Side-chain replacements in a minibinder against a Rhodococcus pyridinivorans PEP-utilizing enzyme

Target, a PEP-utilizing enzyme from Rhodococcus pyridinivorans (possibly a single domain of it): MNSNEVNSTMSGNWRVASPGEVRGRAVVVRSQVDLARVTPGSVLVATQTDVNYAAQMLTAAAVLTEDGGRYSHAAIFCRENAIPCMVGIEGLLDAVTDGAEIVVSTGNRTLEIREVQA

Starting binder, 94 residues: SYGPIDLDNPADRRQAEDHVAMLYGPGEFEGEEEREEAIRAMGKYIEDQIDYFVTKLAEAARRGDAAEFDRLFNMAAEVLRADVLRYVPEVLAQ

The site on the target comprises the helical residues V51, N52, A54, A55, L58, H73, I76, F77, R79 and E80, together with loop residues R70 and Y71. The binder meets it with its first three helices and adjoining loops. All structures and binding outcomes described here are computed, not measured. Replacements always refer to the binder, and each variant is built from and compared with the current lead, initially the starting design.

Y45W/R71W alters a helix 2 tyrosine that packs against target H73, I76 and F77 and hydrogen-bonds to target E80, plus a helix 3 arginine that only grazes target A55. Predicted affinity falls sharply. W45 keeps the packing but not the hydrogen bond, W71 rests on target A55, and binder E34 loses its hydrogen bond to target Y71. The missing polar links may explain the drop, although neither replacement is isolated.

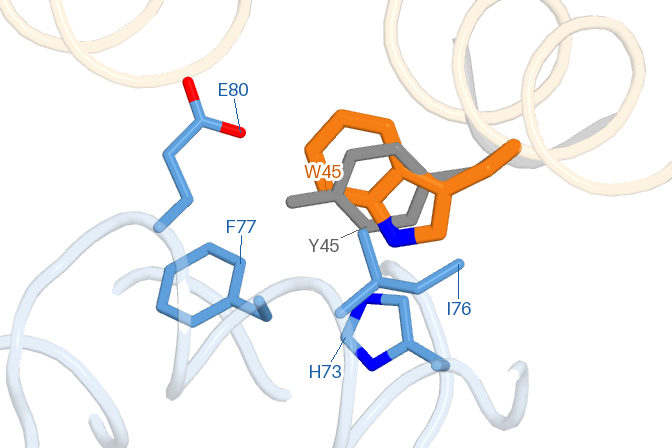
Y45W beside target H73, I76, F77 and E80, with the old side chain in gray, the new one in orange and target residues in blue. Dashes in these pictures mark polar contacts in a single prediction; the discussion ignores those that don't recur across predictions.

In L23I/R81H, the original helix 1 leucine makes a backbone hydrogen bond to target R79 and lies against target E80, while the loop arginine forms a salt bridge with that glutamate. The pair is predicted to be neutral. I23 preserves the leucine's contacts and adds packing on target R79, whereas H81 makes no persistent contact. The salt bridge appears dispensable in this setting.

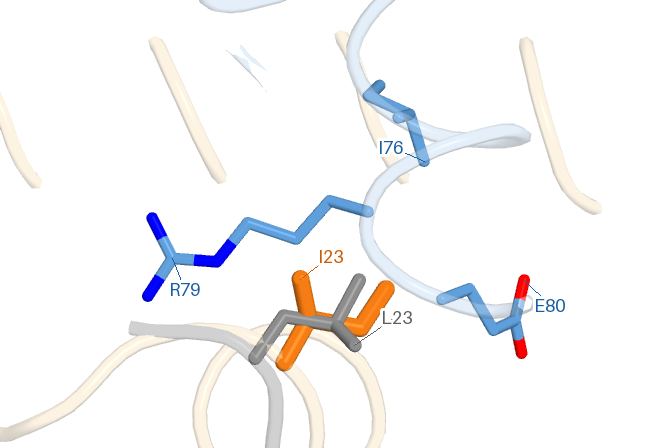
L23I with target I76, R79 and E80.

M42L/E78R changes a helix 2 methionine lying on target I76 and a helix 3 glutamate at the fringe of target L58. Predicted affinity is essentially unchanged. L42 covers the same isoleucine, as suits another aliphatic side chain, and R78 settles against target L58. The hydrogen bond from binder E34 to target Y71 disappears again, so its loss alone need not be costly.

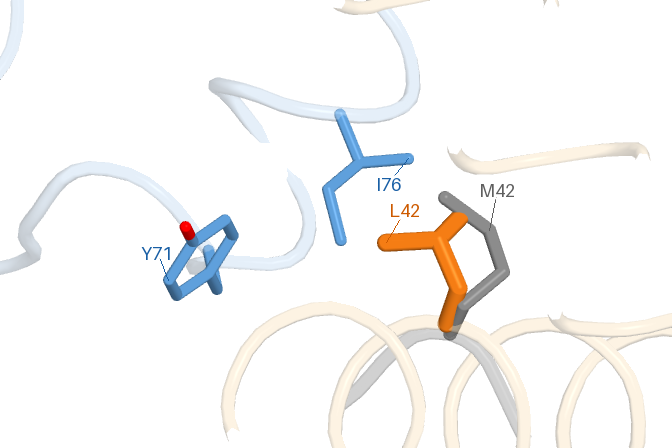
M42L with target Y71 and I76.

A38E/A41G replaces two helix 2 alanines that sit against target Y71. The combination is predicted to be strongly deleterious, and no reliable binding mode emerges. Glutamate may be too large and polar for position 38, while glycine removes a packing methyl group and tends to destabilize helices.

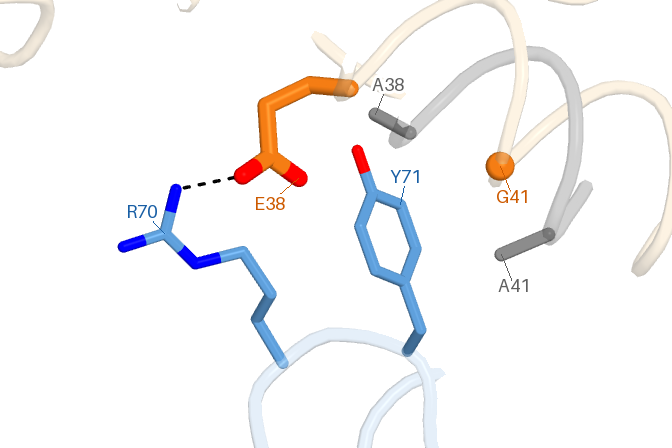
A38E and A41G with target R70 and Y71.

A38L/Y45I changes the alanine against target Y71 and the tyrosine spanning target H73, I76, F77 and E80. Predicted affinity drops steeply, and the binder cannot be placed with confidence. Leucine may crowd the target ring, and isoleucine has neither the reach nor the hydroxyl of tyrosine. Either could be responsible.

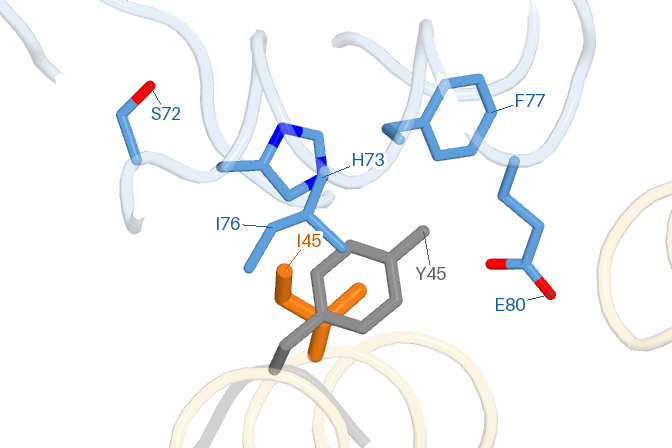
Y45I with target S72, H73, I76, F77 and E80.

L23S/E34I replaces the leucine beside target R79 and E80, along with a helix 2 glutamate that pairs with target R70 and both packs against and hydrogen-bonds to target Y71. This variant is predicted to be highly deleterious and yields no dependable complex. Serine offers little nonpolar surface and isoleucine cannot form a salt bridge, so two parts of the interface may weaken together.

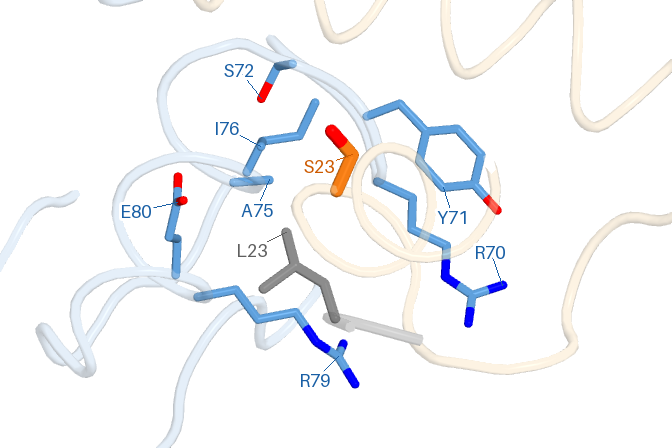
L23S, overlaid on the earlier design's pose, with target residues including I76, R79 and E80.

H19F/A41E involves a helix 1 histidine hydrogen-bonded to target E80 and an alanine on target Y71. The predicted effect is neutral. F19 has no lasting contact with the target, but E41 still packs on the tyrosine, probably through its methylene groups. Position 41 thus seems to have room for a longer side chain, and the histidine's bond appears nonessential.

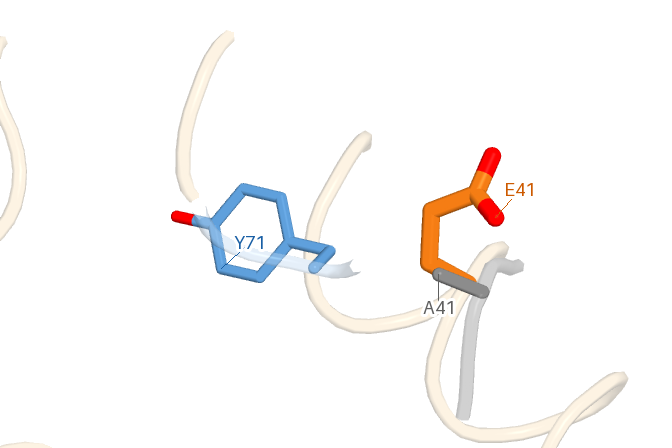
A41E with target Y71.

E34D/M75V shortens both the glutamate that engages target R70 and Y71 and a helix 3 methionine lying across target A55 and L58. Predicted affinity rises, and this variant becomes the current lead. D34 retains the salt bridge, hydrogen bond and packing. V75 touches only target A55, while binder V79 takes up contact with target L58 and binder Q49 leaves target V51. Shorter, less flexible side chains may allow a closer fit, but the gain cannot be assigned to either one.

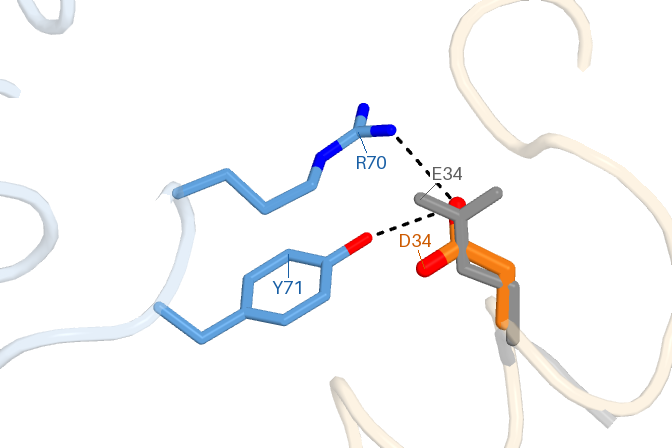
E34D with target R70 and Y71.

D34L/V75L revisits both positions, replacing the aspartate at target R70 and Y71 and the valine on target A55. Predicted affinity falls markedly, with no trustworthy placement of the binder. As with isoleucine earlier, a hydrocarbon at position 34 cannot complement the target arginine, which is a plausible cause.

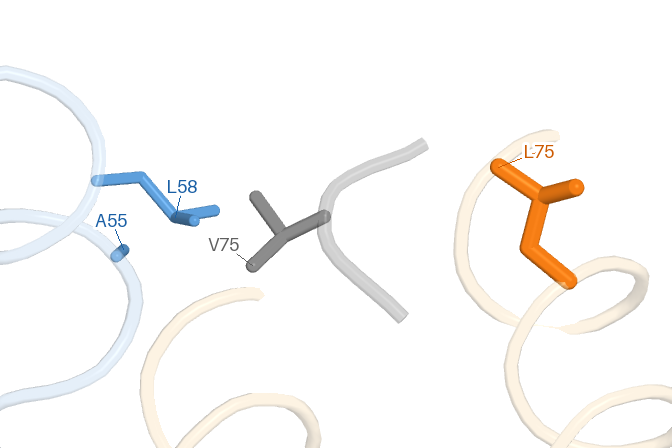
V75L, overlaid on the earlier design's pose, with target A55 and L58.

E28R/Y45W changes a loop glutamate, which in the current lead has a backbone hydrogen bond to target R70 and a salt bridge to target R79, and the tyrosine at target H73, I76, F77 and E80. The result is predicted to be strongly deleterious. R28 keeps only the backbone bond, and W45 again packs without bonding to target E80. New contacts, including a hydrogen bond from binder Q49 to target H73, do not compensate. The repeat casts suspicion on tryptophan, though a positive charge near two target arginines may also contribute.

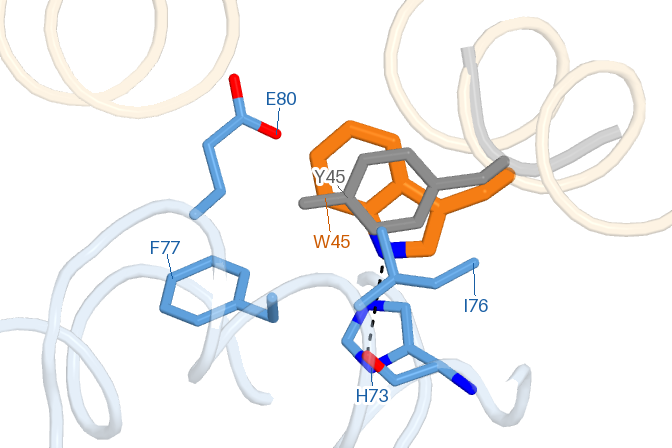
Y45W with target H73, I76, F77 and E80.

Y24W/V75L enlarges a loop tyrosine resting on target Y71 and R79 and the valine on target A55. Predicted affinity holds steady. Both new residues keep their predecessors' partners, suggesting that either aromatic ring serves at position 24. The tolerance of L75 here points to D34L as the likelier problem in D34L/V75L.

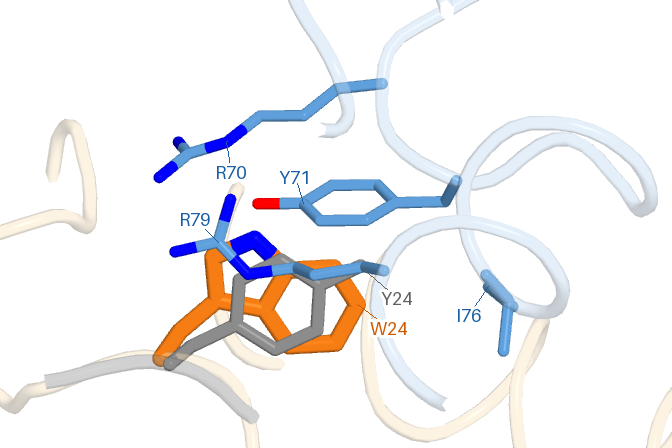
Y24W with target R70, Y71, I76 and R79.

E28P/D48N replaces the loop glutamate linked to target R70 and R79 and a helix 2 aspartate that brushes target V51. The pair is predicted to be neutral. P28 gives up the salt bridge but maintains the backbone hydrogen bond to target R70, and N48 remains marginal. An acid therefore seems unnecessary at position 28.

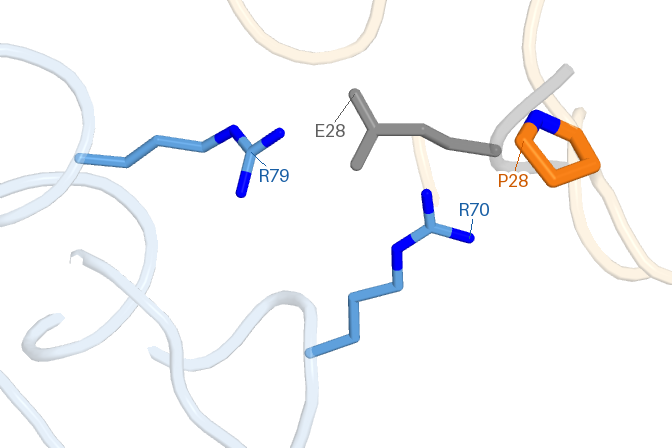
E28P with target R70 and R79.

D18R/G31S alters helix 1 and loop residues that have no consistent target contact. There is no appreciable change in predicted affinity. Neither new side chain engages the target, which probably explains why even a charge reversal is tolerated.

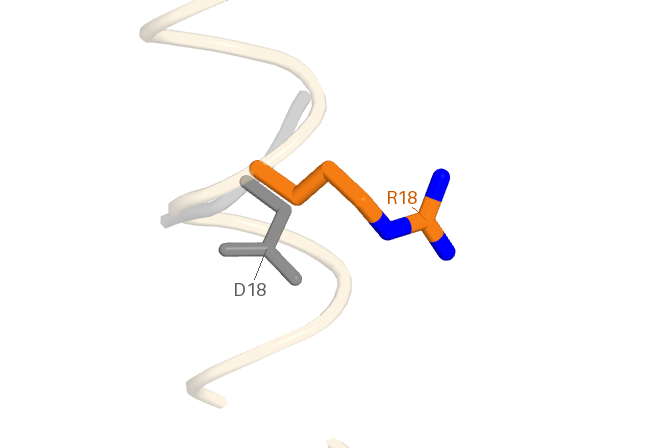
D18R, with no target residue near enough to be drawn.

G43A/D48E changes a helix 2 glycine that makes no regular target contact and the aspartate at the edge of target V51. This too is predicted to be neutral. A43 stays clear of the target, and the longer E48 still only skims the valine, consistent with both positions being peripheral.

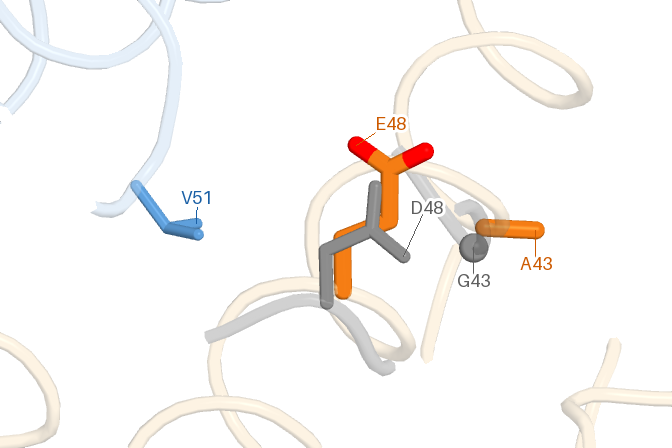
G43A and D48E with target V51.

Y45R/V79L replaces the tyrosine at target H73, I76, F77 and E80 and a helix 3 valine packed against target L58 and F77. Predicted affinity declines sharply. L79 keeps the valine's partners. R45 contacts target I76 and F77 and forms a salt bridge with target E80, but loses target H73. A link to the glutamate is apparently insufficient without the tyrosine ring, although the larger leucine could share the blame.

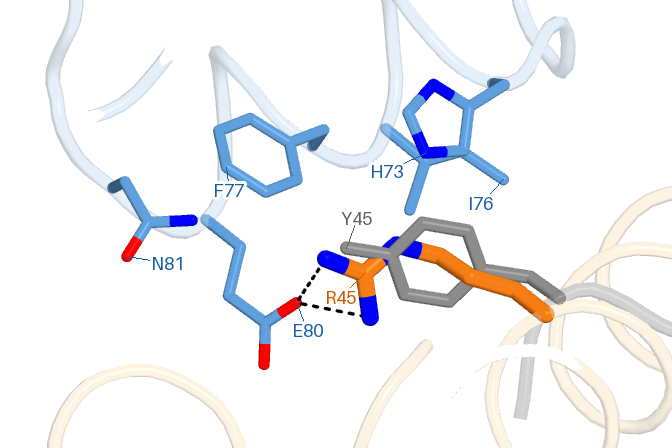
Y45R with target H73, I76, F77, E80 and N81.

L23I/Y52F modifies the leucine at target R79 and E80 and a helix 2 tyrosine lying on target V51 and N52. The variant is predicted to be neutral. I23 keeps the packing but lacks the backbone hydrogen bond this time, and F52 preserves the tyrosine's contacts. Nonpolar surface appears sufficient at both positions in this lead.

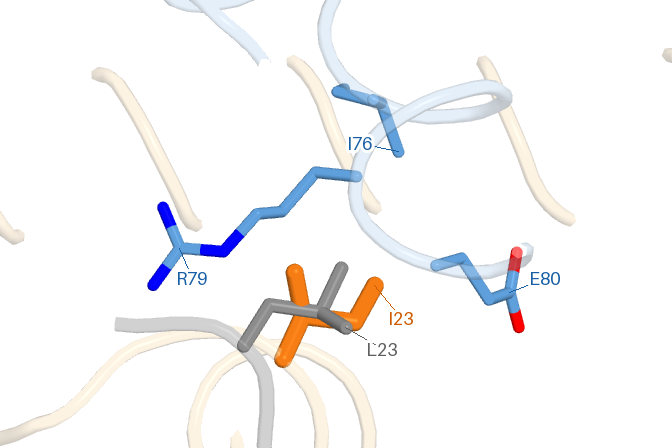
L23I with target I76, R79 and E80.

G25S/Y87K changes a loop glycine and a helix 4 tyrosine, neither in sustained contact with the target. The pair is predicted to be beneficial and becomes the current lead. The new residues also stay off the target, but other contacts shift. Binder Y52 gains a hydrogen bond to target N52, binder F53 reaches target V51, binder V79 trades target F77 for A54, and binder V75 leaves target A55. An indirect effect on the binder's shape is possible, but the contacts do not establish a cause.

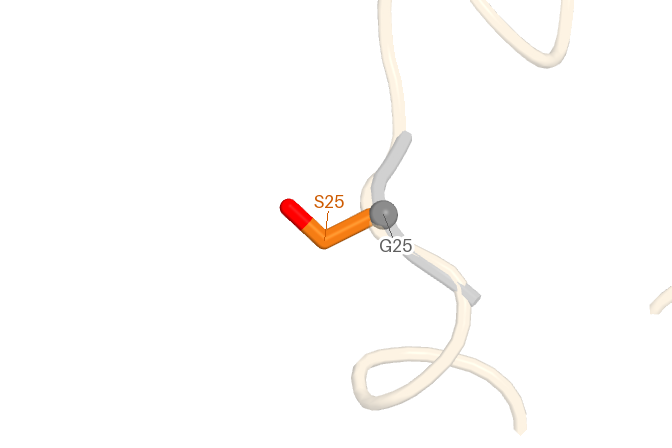
G25S, with no target residue near enough to be drawn.

The best design overall carries G25S/E34D/M75V/Y87K. Its interface is modelled with confidence, and its predicted binding is far better than that of the starting design.

Final binder: SYGPIDLDNPADRRQAEDHVAMLYSPGEFEGEEDREEAIRAMGKYIEDQIDYFVTKLAEAARRGDAAEFDRLFNVAAEVLRADVLRKVPEVLAQ

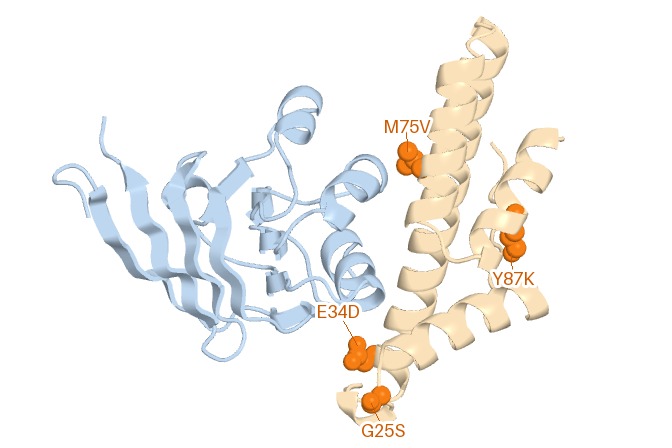
The final complex, with the target in pale blue, the binder in pale orange and side chains that differ from the start as orange spheres.

For this target, the predictions favor a tyrosine at binder position 45, covering target H73, I76 and F77 while bonding to target E80, and an acid at position 34 facing target R70 and Y71. The best design uses aspartate there, with binder E30 also pairing with the arginine. Around target Y71, they favor a small alanine at binder position 38 and an aromatic ring at 24, while 41 accepts alanine or glutamate. Aliphatic residues suit binder position 23 beside target R79 and E80, position 42 on target I76, and position 79, where valine meets target A54, A55 and L58. Aromatic rings at binder positions 52 and 53 cover target V51.

The predictions argue against replacing binder Y45, putting a hydrophobic residue at 34 or enlarging 38. They also suggest caution with serine at 23, arginine at 28, glycine at 41, tryptophan at 71 and leucine at 79. Because every replacement was tested in a pair, these preferences remain inferences, best supported where different pairings agree.